# Designing a minibinder against an Lrp/AsnC family regulator

The target was an Lrp/AsnC family transcriptional regulator from Chitinophagaceae.

Target sequence: MSKNLLSKDIDNISLSILHELCYNARTSAAEIGRRVGLTAPAVGERIKKLEDLGYVKGYTALLDLDKLGLKIQAFVSFKCHHKAKDINKIIGGFPEITEWHTITGNSSMLLKITTNTREQLAKIIMQLEEYGDTNTSLILQSNTEINLLKIDSLK

Starting binder sequence: NEQVGFQVDLARAMVEYPGTAPEIKRLAREFLRQYRASGGKDPALVNAQFNDFMRRVNAYRRANQ

Predicted structure:
């Protein structure tokens, strides 16, 4: 007699709704409802609950950055020589840093930086180098549909 | 090669920035000289030379904190 405590707040219908949102968050509650066997109001209530419980942290758009003139993306390993409090202030000074993680290993952070040109990226890296050591890897290609498979594996 | 292009652009930015320490400018000019001498034909060599250049920059900064 065992309980699955990891699934107490989430049933299979809610997981199916999460799958639909990961595939296309603009799919209507009515269309999701047809797929999972609920009315549109019931889907809406379930989505609101998933948001309130923190399973859905937000929504965003996937943009074609190249078409917007943002042709350069890079991952940057950053080993800051300053205290952790100073790191957040330093990172906050660079709007081109669109993503960051604290990581294990030889570097303390991994940054994702997006710019128009390599020259702009080089200037940002030069500024970061005042605060610590960097190692830059340009992103040449990315896959944009990774998360759908992970939701299915939870069922 | 986009990575080599970035590495050259960073070295040039260090040389061109008025606030860059003279020793760092010297190291950047040395890397750029190495790059020109090889014609940029071997990206693995350029990457190794760039990493050595940056190690020396970092060592200089630590010694002069």

All structures and effects on binding below are computed predictions, presumably reasonable but never measured.

## The binder's first and third helices

The first candidate made the change A13V in binder helix 1. Ala13 had no assignable contacts, because the starting design could not be placed reliably on the target. Following A13V, the complex showed improved predicted binding, and this became the running best. Val13 rested against target Lys123 and Met126, suggesting that its branched, nonpolar side chain gave the helix a foothold that alanine was too short to supply.

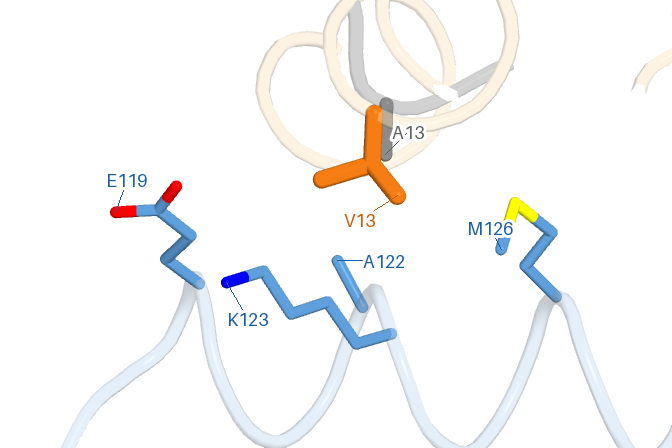
A13V beside target Glu119, Ala122, Lys123 and Met126, with the old side chain gray, the new one orange and target residues blue. Dashes in these pictures mark polar contacts in a single prediction; the text counts only contacts that most of the models share.

E2M replaced a glutamate that formed a salt bridge with target Arg118. The change spared predicted affinity and was not kept. Met2 lay against target Leu138 and Leu140, so new hydrophobic contact may have roughly repaid the lost charge pair.

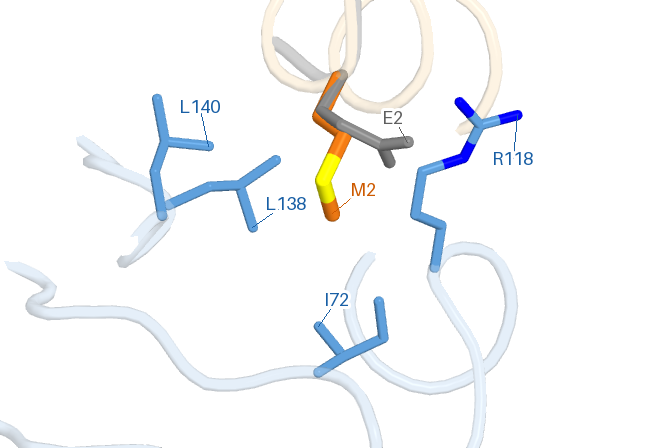
E2M with target Ile72, Arg118, Leu138 and Leu140.

R62A and Q65S came together at the binder's C-terminal end, where Arg62 formed a salt bridge with target Asp133 and Gln65 grazed target His81. Modelled binding resembled that of the running best, which stayed in place. Neither new residue held a lasting contact, so the original interactions probably contributed little.

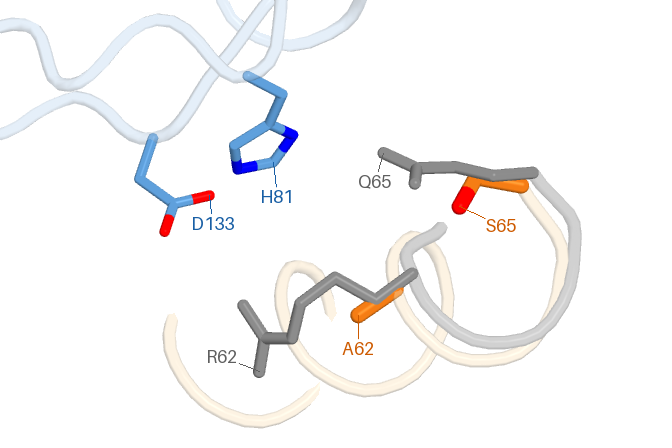
R62A and Q65S with target His81 and Asp133.

## Contacts along the target helix

L10Q altered a leucine that sat against target Ala122, Ile125 and Met126. It was predicted to be an affinity-reducing change and was dropped. The binder no longer had a well-defined placement. Glutamine is close to leucine in size, but its polar amide was probably a poor partner for this nonpolar patch.

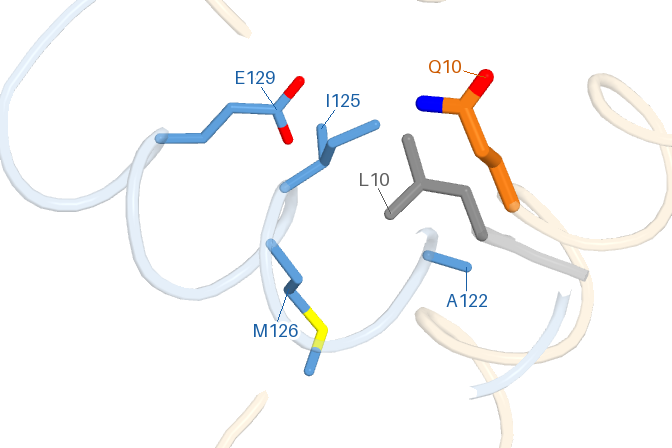
L10Q with target Ala122, Ile125, Met126 and Glu129.

E2W put tryptophan in place of the glutamate paired with target Arg118. With this change the complex showed impaired predicted binding, and Glu2 stayed. Trp2 leaned on target Arg118 and Leu140. Both tryptophan and methionine gave up the salt bridge, but the rigid ring may have compensated less well than the flexible chain.

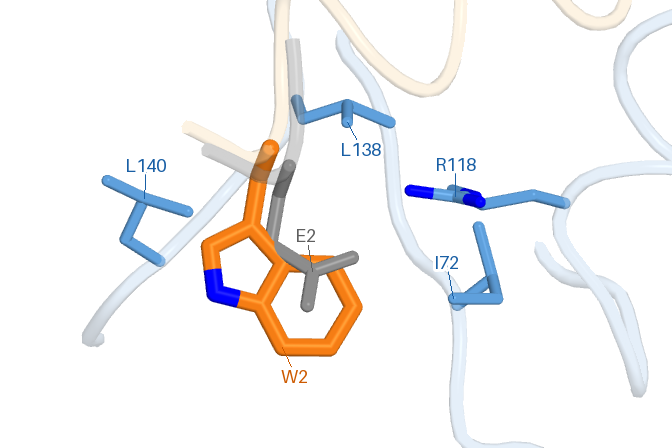
E2W with target Ile72, Arg118, Leu138 and Leu140.

L10S returned to the leucine facing target Ala122, Ile125 and Met126. The change severely compromised predicted affinity and was discarded. Again the model could not settle on a binding position. Serine loses bulk as well as nonpolar character, which could explain why it cost more than glutamine.

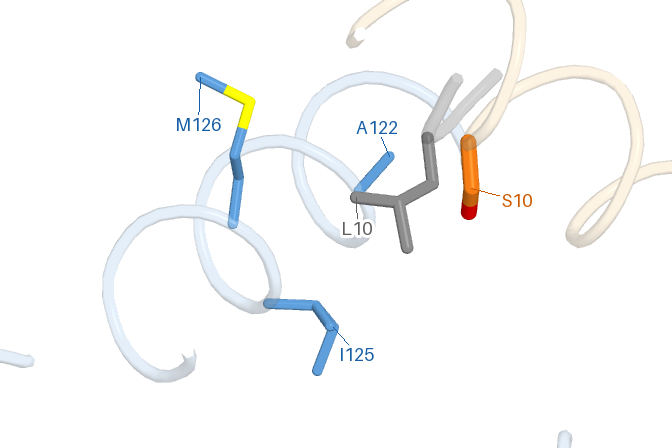
L10S with target Ala122, Ile125 and Met126.

The next candidate combined Y17W and R61D. Tyr17, in a binder loop, touched target Met126. Arg61, in helix 3, lay against target Glu129 and Glu130, forming salt bridges with both and a hydrogen bond to the Glu129 backbone. Computed binding trailed that of the running best, and neither change was kept.

Trp17 still touched target Met126, whereas Asp61 brought a negative charge close to target Glu129. Elsewhere, binder Val13 gained target Ala122, and binder Thr20 gained the Met126 contact while Leu10 lost it. Charge repulsion was a plausible cause, though neither change was tried alone.

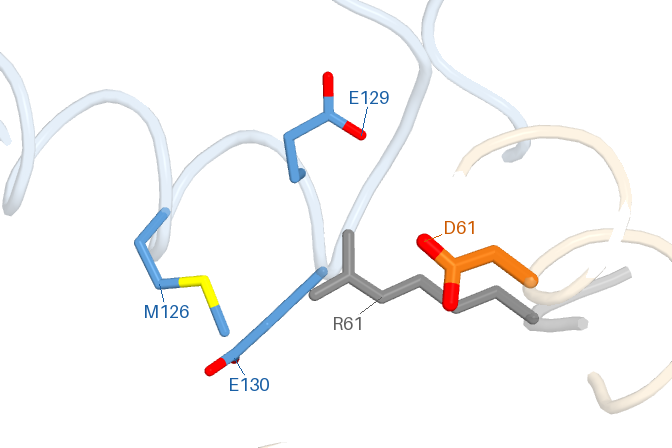
R61D with target Met126, Glu129 and Glu130.

Q3F and V13W were made together. Gln3 hydrogen-bonded to the backbone of target Thr136 and Leu138, and Val13 touched target Lys123 and Met126. The pair was predicted to be strongly affinity-reducing and was set aside. No dependable arrangement of the complex emerged. Phenylalanine's side chain cannot make those hydrogen bonds, and tryptophan may have been too large where valine fitted, but the two effects could not be separated.

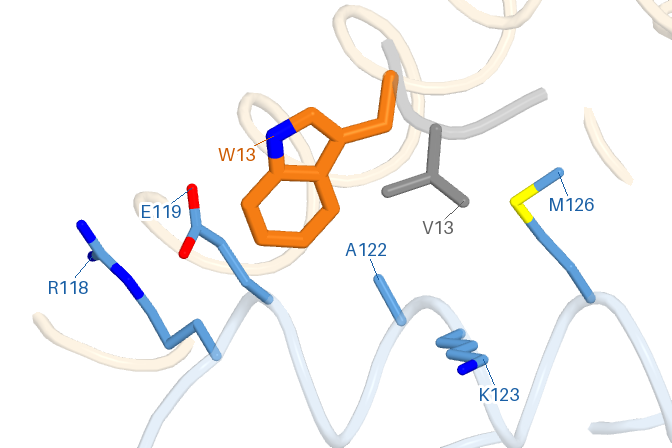
V13W with target Arg118, Glu119, Ala122, Lys123 and Met126.

M14F changed another binder residue resting on target Met126. Following it, predicted binding was essentially unchanged, and Met14 was retained. Phe14 made the same contact, suggesting that either nonpolar side chain served and the ring added nothing.

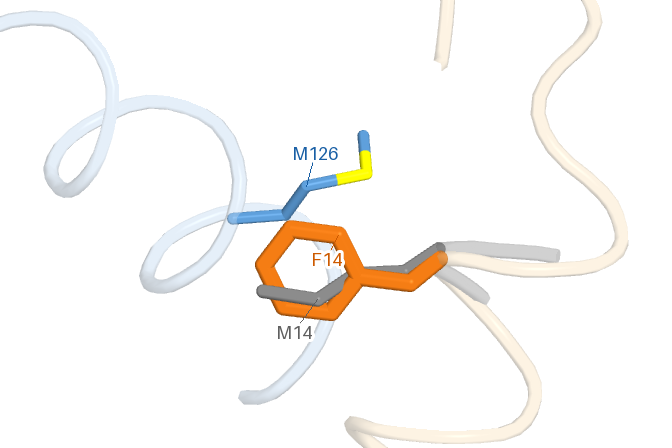
M14F with target Met126.

## Around the target's charged residues

E2M was then paired with G5L. Glu2 had its salt bridge to target Arg118, which Gly5 only brushed. The pair boosted predicted affinity and joined A13V in the running best. Met2 and Leu5 both lay against target Arg118, whose long side chain offers nonpolar surface as well as charge. Since E2M alone had been neutral, the gain probably came from G5L, by itself or together with Met2. Leucine supplied a side chain where there had been none, and it also favors a helix more than glycine does.

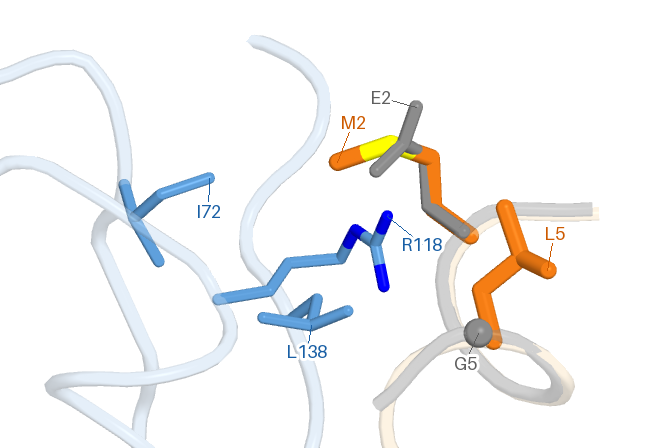
E2M and G5L with target Ile72, Arg118 and Leu138.

N58R replaced a helix 3 asparagine that rested against target Asp133. Predicted binding far surpassed that of the running best, and the change was carried forward. Arg58 kept that contact, formed salt bridges with target Glu129 and Asp133, and hydrogen-bonded to the backbone of target Thr134. Its length and positive charge apparently let it link the target's helix and strand. In helix 1, Met2 also gained contact with target Leu140, and Phe6 with target Leu138.

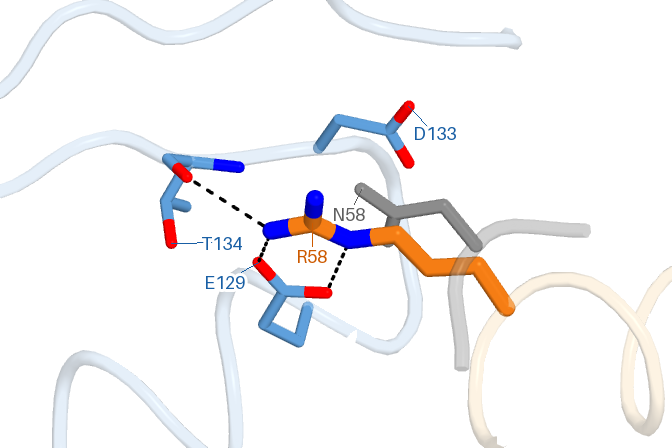
N58R with target Glu129, Asp133 and Thr134.

E16A removed a binder glutamate lying near the like charge of target Glu119. The model treated it as an affinity-neutral change, and it was not adopted. Ala16 made no persistent contact with the target. Any repulsion had probably been weak, perhaps because water screened the charges.

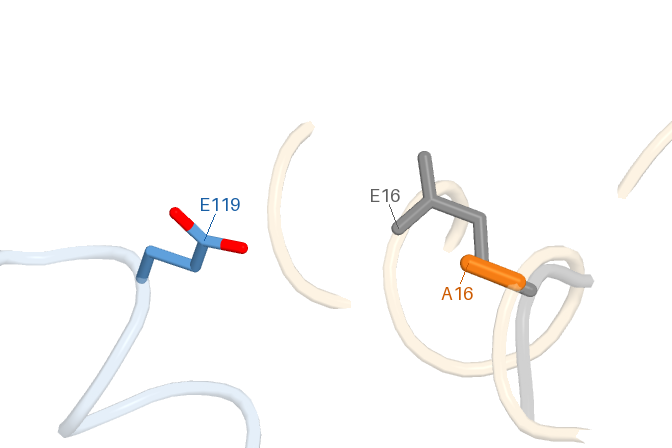
E16A with target Glu119.

## The start of helix 1 and its neighbors

The next candidate carried L5E and F6Y. Leu5 lay along target Arg118, while Phe6 nestled among target Leu121, Ala122, Ile125, Thr136 and Leu138. Following these changes, the complex showed greatly impaired predicted binding, and both were dropped.

Glu5 kept its contact with target Arg118 and added a salt bridge, Tyr6 touched the same five residues, and Met2 shifted from target Arg118 to Leu138. These contacts did not explain the loss. Burying tyrosine's hydroxyl in a largely nonpolar site may have been costly, but Glu5, close to binder Asp9, could also have contributed.

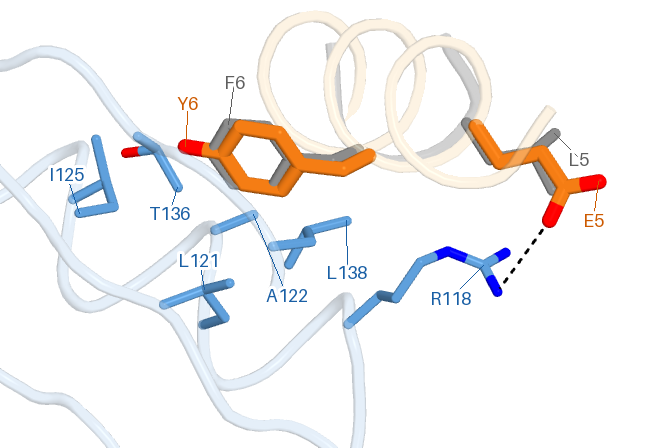
F6Y and L5E with target Arg118, Leu121, Ala122, Ile125, Thr136 and Leu138.

F6R placed arginine where phenylalanine met those same five target residues. The change sharply compromised predicted affinity and was not kept. The binder's position on the target became uncertain. A charged group was probably ill suited to this hydrophobic site, particularly with the positive target Arg118 nearby.

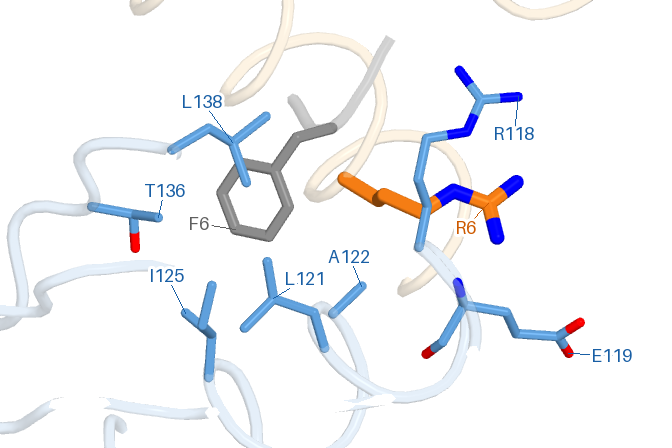
F6R with target Arg118, Glu119, Leu121, Ala122, Ile125, Thr136 and Leu138.

L5Q changed only the leucine against target Arg118. Modelled binding resembled that of the running best, so Leu5 stayed. Gln5 held the contact and added a hydrogen bond to that arginine, while Met2 lost touch with it. Position 5 thus seemed to accept a medium-sized, uncharged side chain, whether polar or not.

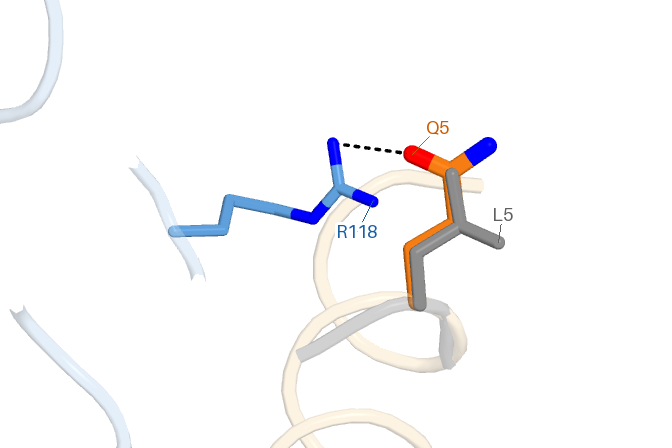
L5Q with target Arg118.

## Polar contacts of helices 3 and 1

R58A shortened the arginine that engaged target Glu129, Asp133 and Thr134. This was a strongly affinity-reducing change in the model, and Arg58 was retained. Ala58 only skimmed target Asp133. Binder Gln3 gained a hydrogen bond to the backbone of target Leu138, and Met2 lost contact with target Arg118. Together with the asparagine result, this suggested that position 58 depended on arginine's reach and charge.

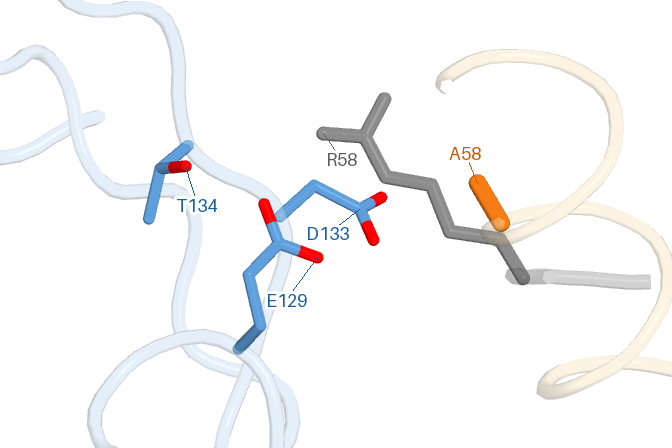
R58A with target Glu129, Asp133 and Thr134.

D9N was combined with M54I. Asp9 lay against target Arg118 and formed a salt bridge with it, and Met54 rested on target Glu129. Following the two changes, predicted binding was much weaker, and neither was kept.

Asn9 made only glancing contact with target Arg118, Glu119 and Ala122, and Ile54 hardly reached target Glu129. Met2 also lost contact with target Arg118, and Phe6 with target Leu138. The missing salt bridge, the shorter branched side chain at position 54, or both may have loosened the interface.

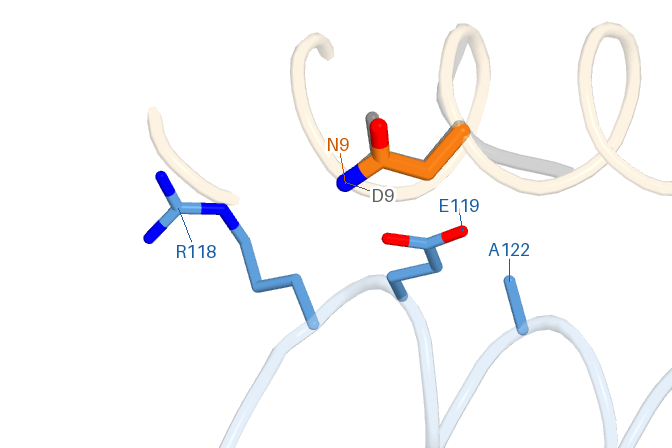
D9N with target Arg118, Glu119 and Ala122.

## What this target wants from a binder

The best design overall carried E2M, G5L, A13V and N58R. Its predicted binding was far better than that of the starting design, and its interface was modelled with confidence.

Final binder sequence: NMQVLFQVDLARVMVEYPGTAPEIKRLAREFLRQYRASGGKDPALVNAQFNDFMRRVRAYRRANQ

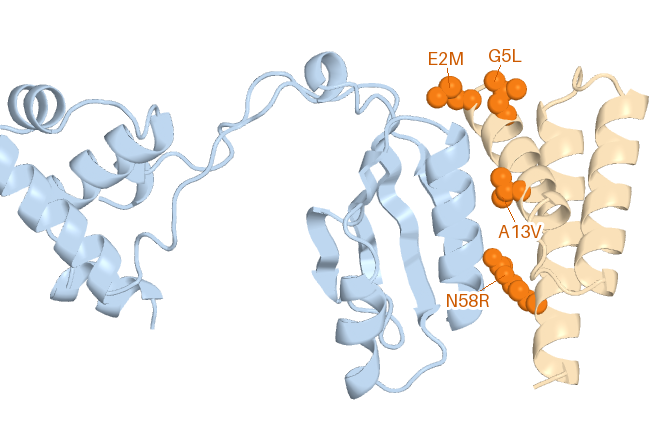
The whole final complex, with the target pale blue, the binder pale orange and the side chains that differ from the start as orange spheres.

The predictions favored a nonpolar face on binder helix 1. Phe6 sat between the target's helix and strand, Leu10 covered target Ala122, Ile125 and Met126, and a compact Val13 met target Ala122, Lys123 and Met126. Position 14 accepted methionine or phenylalanine. Beside target Arg118, the model favored leucine or glutamine at position 5 and accepted methionine or glutamate at position 2.

On helix 3, the predictions most clearly favored arginine at position 58, facing target Glu129 and Asp133. Gln3, Asp9, Met54 and Arg61 also made contacts that looked worth keeping, although each was changed only as part of a pair. Glu16, Arg62 and Gln65 appeared to matter little.

The predictions argued against arginine at position 6, polar residues at 10, tryptophan at 2 and short side chains at 58. Less certainly, they also disfavored tyrosine at 6, a bulky ring at 13 and a negative charge at 61.